The target is the hydrogenase maturation factor HypA from Deinococcus.

Target sequence: MYEASIALSLLDVASEVLREHGAARASALTVRVGQWSSVAPEALTAAFPACAAGTGLEGARLSVVTVPGVGECPAHGRVTLDVTRGLRCPECGAPTPTLVQGNALELDELELAEPDLEDV

Starting nanobody, numbered sequentially along the chain: EVQLVESGGGVVQPGGSLRLSCAASGFTFSSENLYWYRQAAGIERELIASIEPDGRERYVKSVKGRFTISRDNSENTMYLQMNSLRAEDTGLYYCATHPSPRRLRLSSSHWGQGTLVTVSS

The predicted pose of the binder on its target:
Amino acid sequence: MYEASIALSLLDVASEVLREHGAARASALTVRVGQWSSVAPEALTAAFPACAAGTGLEGARLSVVTVPGVGECPAHGRVTLDVTRGLRCPECGAPTPTLVQGNALELDELELAEPDLEDV
Amino acid sequence: EVQLVESGGGVVQPGGSLRLSCAASGFTFSSENLYWYRQAAGIERELIASIEPDGRERYVKSVKGRFTISRDNSENTMYLQMNSLRAEDTGLYYCATHPSPRRLRLSSSHWGQGTLVTVSS
């Protein structure tokens, strides 16, 4: 499924971040999902546990933060878009074909186990 | 933009000393947690030391007592004084900033390019 493909891609990125920080596992991750990204948050959440099995993210808590779309209106500047009205300014209806945010899916944060650091 | 640049790496004999520097720019240095990591060939990168804005220092056991992390907020520079160096300390040393040892927010996590330390006879 499309969301499973996305989940696997996120896990690849998260696994690389774990390796870069010398960590074997994460207990949680936060993902930012744009409203215009065509990714359904509930479907991603449902797919994630099966995709995470056998990885350092197995059993990790997935948090999804929805990011609203923001377009550029010639008359009104940056405007928050209504997904039901398409790429148009909600104040005047002018086209806003370029999104300044809300069309991406990004790994935001990982929570790791406490590192084995000691005070001086 | 945020930059971290390590320097001070080199070749040193066992028992020797080196001082690494991490010059920082593009963020409010005095308010951030700072970290030293190292990576030997064929091994995962490891966090070895941290220093908080208030100066609280922490170390992994393998370097505690031999390495000292410090910060100079007026120069936007972090240091790692490495004493009693051993062959197993050989590796690429990175400085980093991120919100905490446990929470890695990718938009606020930044790395240097690394400086090489070689401990050999």

All structures and outcomes described here are computational predictions, untested by experiment.

The first variant swaps the binder's arginine 102 to leucine. In CDR3, this arginine forms a salt bridge with target Glu111, hydrogen bonds to the backbone of Leu112 and rests against Glu114. Predicted binding moves downward, and the starting design remains the parent, the design on which the next swap is made. The leucine variant cannot be placed reliably on the target, so no contacts are available to explain the loss.

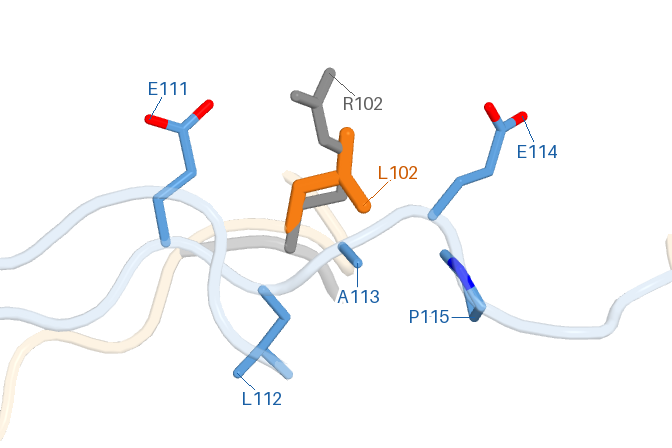
Arginine 102 to leucine beside target Glu111 through Pro115, with the old side chain in gray, the new one in orange and target residues in blue. In every panel, a dashed line is a polar contact in that particular model; only those that persist from model to model count as bonds in the text.

Swapping the same arginine 102 to threonine again removes the charge that pairs with target Glu111. This variant is predicted to bind better and becomes the parent. Threonine keeps the backbone hydrogen bond with target Leu112 and lies against both Leu112 and Glu114. The salt bridge therefore seems dispensable, and a short polar side chain may fit more easily beside the paired backbones.

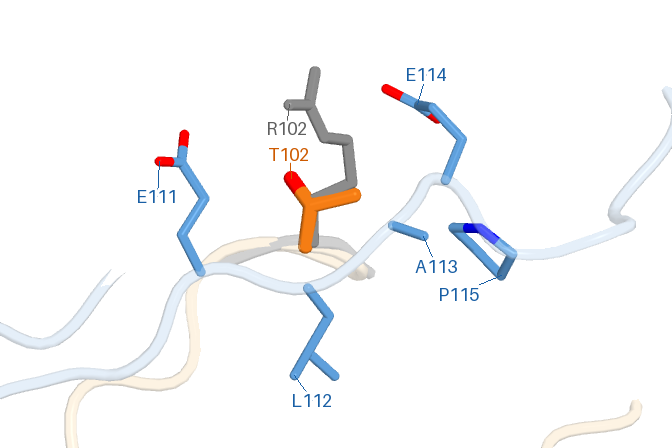
Arginine 102 to threonine, with target Glu111, Leu112 and Glu114.

Further along CDR3, arginine 105 to serine replaces a residue that forms a salt bridge with target Glu109. The predicted result is parity with the parent, which is retained. Serine only grazes target Asp108 and Glu109, but binder Arg103 gains contact with Glu109, which may help offset the missing charge pair.

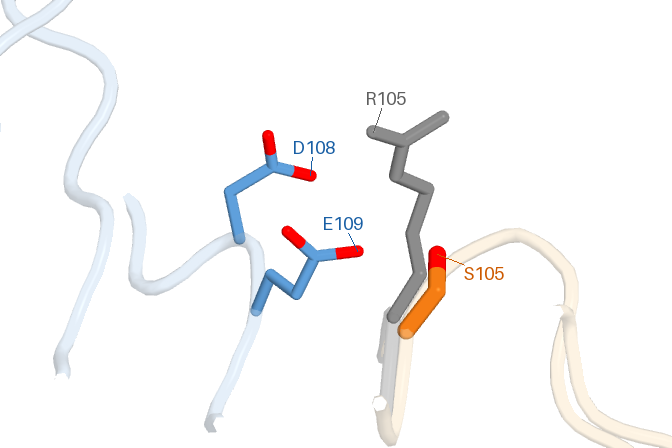
Arginine 105 to serine, with target Asp108 and Glu109.

Leucine 104 to valine shortens a CDR3 residue that touches target His21 and Leu112 and shares a backbone hydrogen bond with Leu110. With this swap, the complex is expected to be more stable, and valine is carried forward. It keeps all three contacts, while binder Arg45 gains a hydrogen bond to the backbone of target Glu20. Valine's preference for extended backbones may suit pairing with the target strand, although the local contacts do not explain the gain.

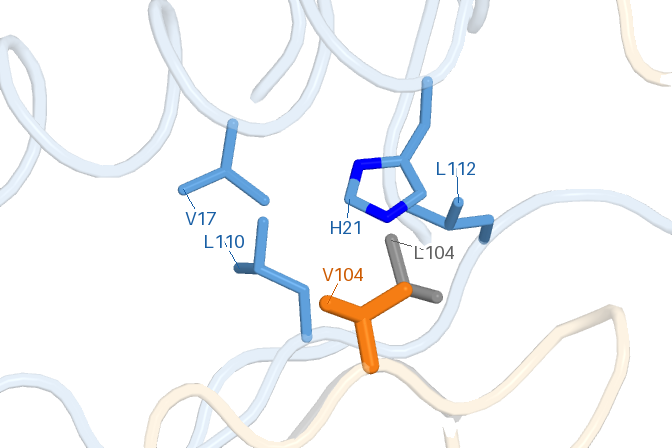
Leucine 104 to valine, with target Val17, His21, Leu110 and Leu112.

In CDR2, serine 50 to glutamate introduces a charge where the binder only brushes target Leu117. Predicted binding shows no clear movement, and serine stays. Glutamate makes equally marginal contact with that leucine, suggesting that neither side chain contributes much to the interface.

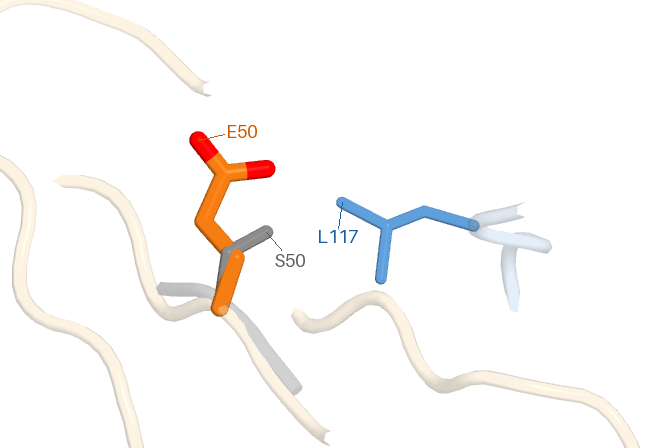
Serine 50 to glutamate, with target Leu117.

Tyrosine 59 to tryptophan enlarges a CDR2 residue whose backbone bonds to that of target Glu118 and which lies against Val120. The variant is predicted to bind less well and is dropped. The backbone bond survives, but the contact with target Val120 disappears, and a new salt bridge from binder Arg58 to target Glu114 does not make up the difference. The larger ring may be unable to settle against the end of the target chain.

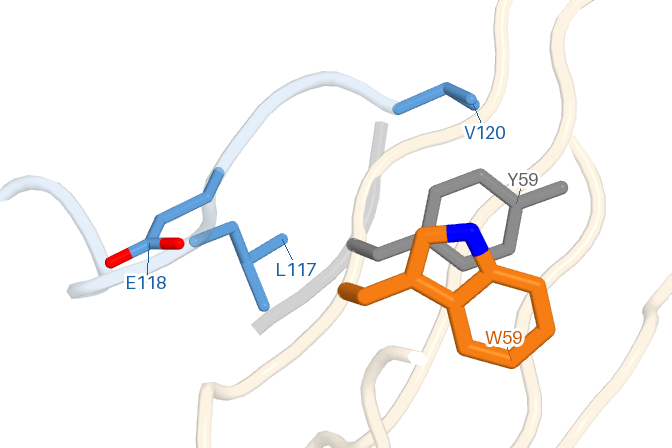
Tyrosine 59 to tryptophan, with target Leu117, Glu118 and Val120.

Valine 104 to glutamate puts an acid where the binder touches target His21 and Leu112 and pairs with the backbone of Leu110. Modelled binding comes out about level with the parent, so valine is retained. The binder adopts a different pose, however, in which Glu104 makes a backbone hydrogen bond with target Leu107 in place of the earlier contacts. The tie therefore offers no evidence that the original site accepts a negative charge.

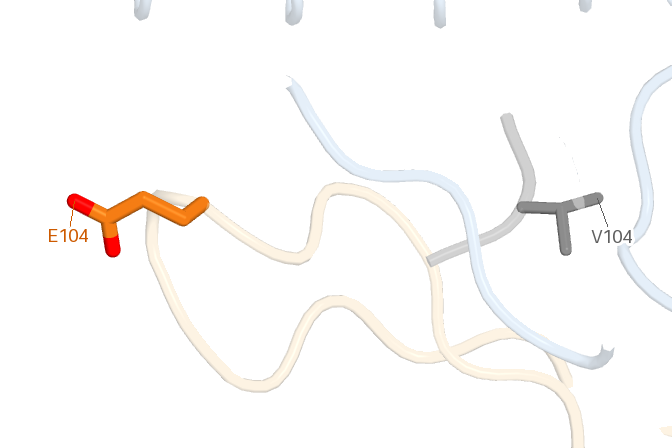
Valine 104 to glutamate, with the parent binder superimposed on the new pose and no target residue near enough to draw.

Threonine 102 to lysine returns a positive charge to the binder position that pairs with the backbone of target Leu112 and touches Leu112 and Glu114. If the binder takes this swap, the predicted complex is less stable, and the parent stands. Lysine keeps the backbone bond and forms a salt bridge with target Glu111, but loses Glu114, while binder Leu47 loses target Pro115. As with arginine, the charge pair apparently fails to repay the cost of a long side chain.

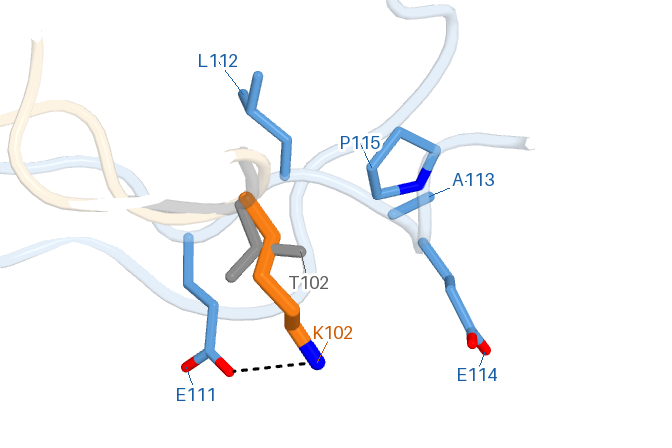
Threonine 102 to lysine, with target Glu111 through Pro115.

Threonine 102 to isoleucine keeps a branched side chain against target Leu112 and Glu114 but removes the hydroxyl. The direction of predicted binding is downward, and the swap is not kept. Isoleucine preserves both contacts and the backbone bond, so the contacts give no clear cause. Its extra bulk and lack of polarity may suit the flanking target glutamates poorly.

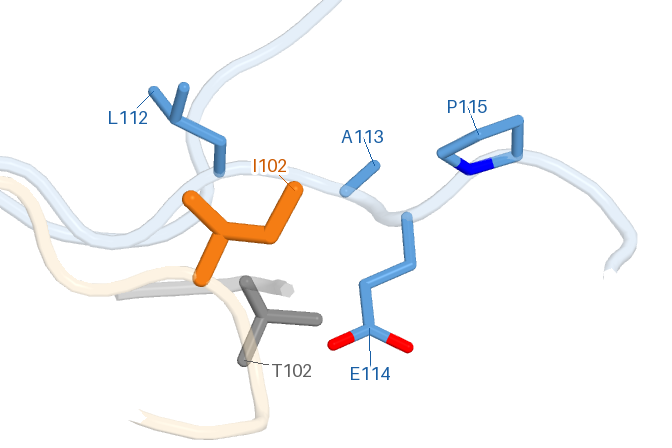
Threonine 102 to isoleucine, with target Leu112 through Pro115.

Arginine 58 to tryptophan alters a CDR2 residue that lies along target Leu117, Glu118 and Asp119. This variant is predicted to bind far worse and is discarded. No dependable pose emerges, so any explanation is tentative, but a rigid, neutral ring is plausibly a poor substitute for a flexible, positive side chain beside the target's acidic tail.

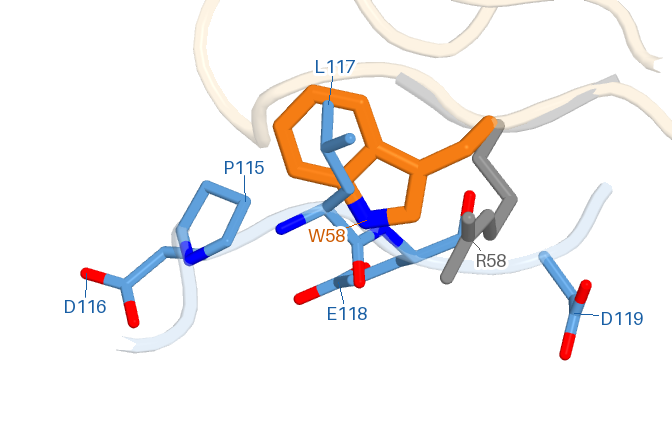
Arginine 58 to tryptophan, with the variant superimposed on the parent's pose beside target Pro115 through Asp119.

Threonine 102 to methionine places a flexible, uncharged side chain where the binder meets target Leu112 and Glu114. The computed result is a loss of binding relative to the parent, which keeps its threonine. Methionine holds the backbone bond and the contact with target Glu114 but no longer nestles against Leu112. Every longer residue examined here falls behind threonine, consistent with a preference for a compact, polar one.

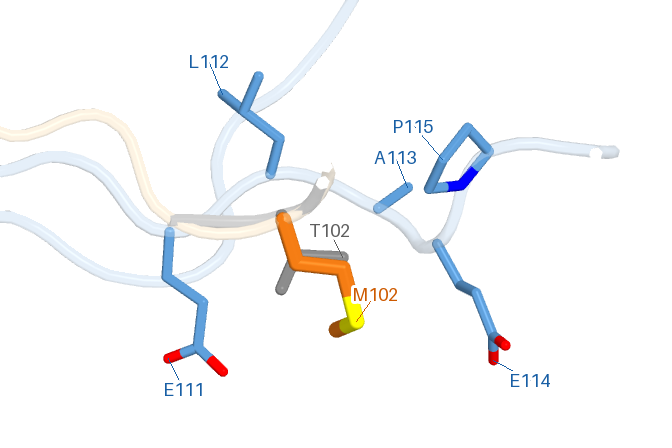
Threonine 102 to methionine, with target Glu111, Leu112 and Glu114.

Valine 104 to tryptophan greatly enlarges the binder side chain that touches target His21 and Leu112. Given this swap, the complex is predicted to be more stable, and the variant becomes the parent. Tryptophan keeps the backbone bond with target Leu110 and gives up Leu112, spreading instead across Val17 and His21 on the helix and Leu107 through Leu110 on the strand. Binder Leu106 shifts from target Val17 and Leu107 to Glu106 and Asp108. The broad ring probably helps by covering helix and strand together. Size alone is an unlikely explanation, since valine outperforms the larger leucine.

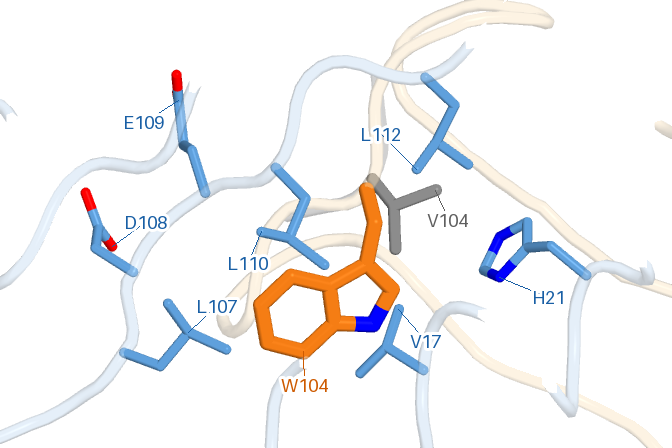
Valine 104 to tryptophan, with target Val17, His21, Leu107 through Leu110, and Leu112.

Arginine 58 to histidine shortens the binder side chain running along target Leu117, Glu118 and Asp119, and largely removes its charge. Predicted binding declines, and arginine stays. Histidine touches target Leu117 and hydrogen bonds to Asp119 but no longer contacts Glu118, and binder Arg56 loses its salt bridge with target Asp119. One hydrogen bond seems insufficient to replace arginine's reach and charge.

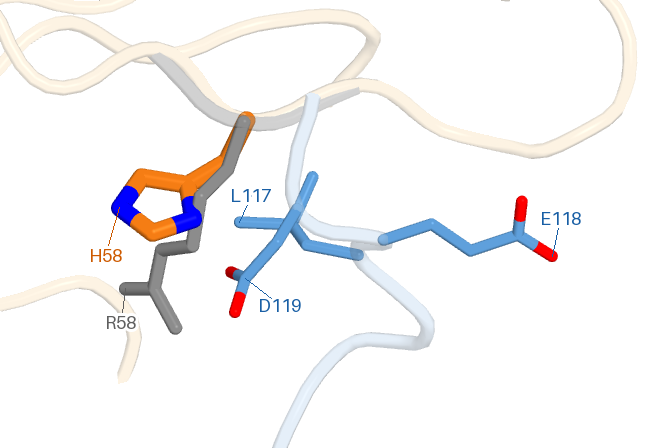
Arginine 58 to histidine, with target Leu117, Glu118 and Asp119.

Tyrosine 59 to valine removes the ring from the binder residue that touches target Val120 and pairs with the backbone of Glu118. The variant brings neither gain nor loss in predicted binding, and tyrosine is retained. Valine preserves both interactions. Set beside the tryptophan variant, this suggests that contact with target Val120 matters more than having an aromatic ring.

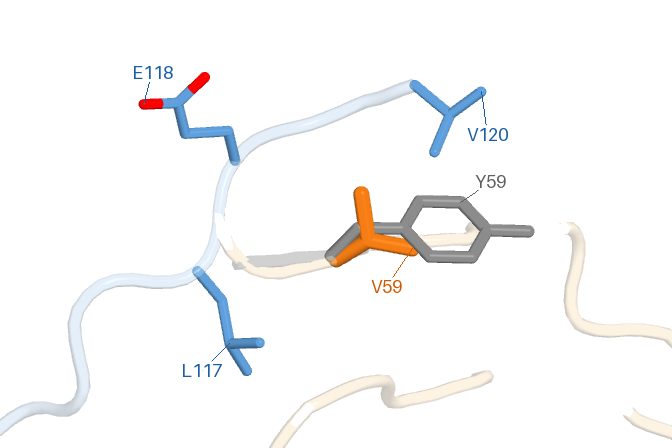
Tyrosine 59 to valine, with target Leu117, Glu118 and Val120.

Histidine 98 to asparagine changes a CDR3 residue that both hydrogen bonds to target His21 and rests against it. The outcome for predicted binding is a large loss, and the parent is unchanged. The variant's placement on the target is too uncertain to assign contacts. Since asparagine can also form hydrogen bonds, the shape and reach of the histidine ring may be what matters, either at the interface or in supporting the loop.

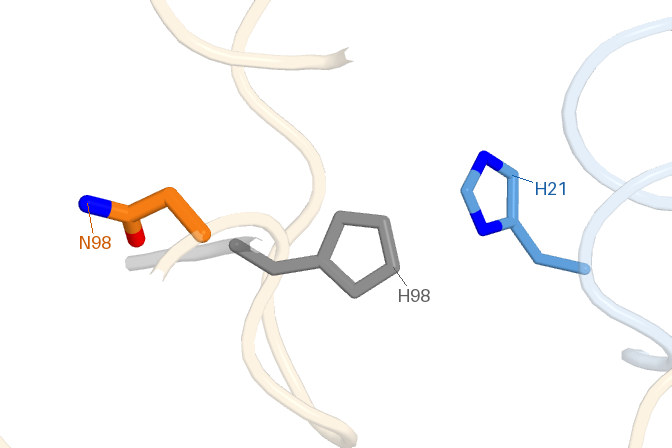
Histidine 98 to asparagine, with target His21.

Arginine 58 to aspartate reverses the binder's charge alongside target Leu117, Glu118 and Asp119. With aspartate in place, the complex is expected to be less stable, and the swap is set aside. The contacts made by arginine are lost, and the new carboxylate sits close to target Asp119, where repulsion is likely. All three replacements thus point toward a long, positive side chain here.

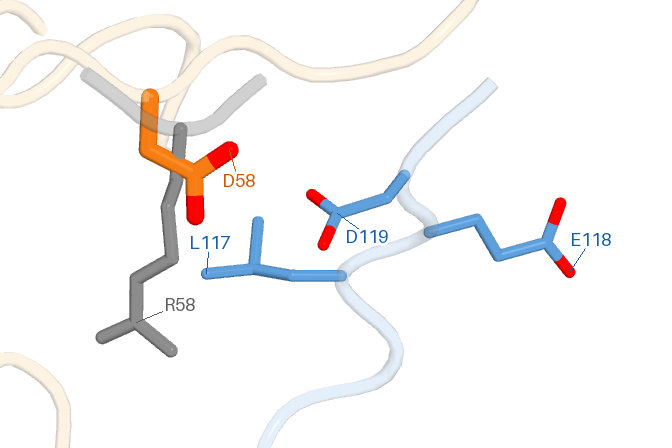
Arginine 58 to aspartate, with target Leu117, Glu118 and Asp119.

The best design of the series carries two changes from the start, arginine 102 to threonine and leucine 104 to tryptophan, the latter by way of valine. It is predicted to bind far better than the starting nanobody, and its interface is modelled with confidence.

Final sequence: EVQLVESGGGVVQPGGSLRLSCAASGFTFSSENLYWYRQAAGIERELIASIEPDGRERYVKSVKGRFTISRDNSENTMYLQMNSLRAEDTGLYYCATHPSPTRWRLSSSHWGQGTLVTVSS

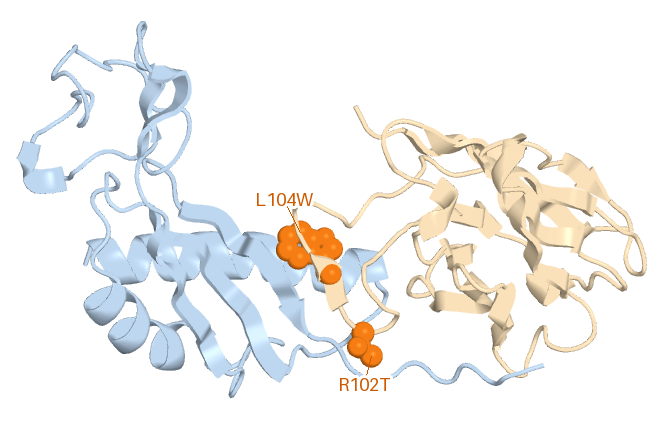
The whole final complex, with the target in pale blue, the binder in pale orange and the changed side chains, Thr102 and Trp104, as orange spheres.

Taken together, the predictions favor a binder whose CDR3 runs along the target strand, with backbone hydrogen bonds from binder positions 102, 104 and 106 to target Leu112, Leu110 and Asp108, respectively. Position 102 does best with the small, polar threonine, which in the final model also hydrogen bonds to target Glu111. Position 104 does best with tryptophan spanning helix and strand, and position 98 with histidine against target His21.

Along the target's acidic tail, the predictions favor arginine at binder position 58, accompanied in the model by salt bridges from binder Arg56, Lys61 and Lys64. Binder position 59 accepts tyrosine or valine, both of which touch target Val120, while positions 50 and 105 each tolerate the one swap examined. The binder changes to avoid are long or hydrophobic side chains at 102, tryptophan at 59, histidine or aspartate at 58 and, above all, tryptophan at 58 or asparagine at 98.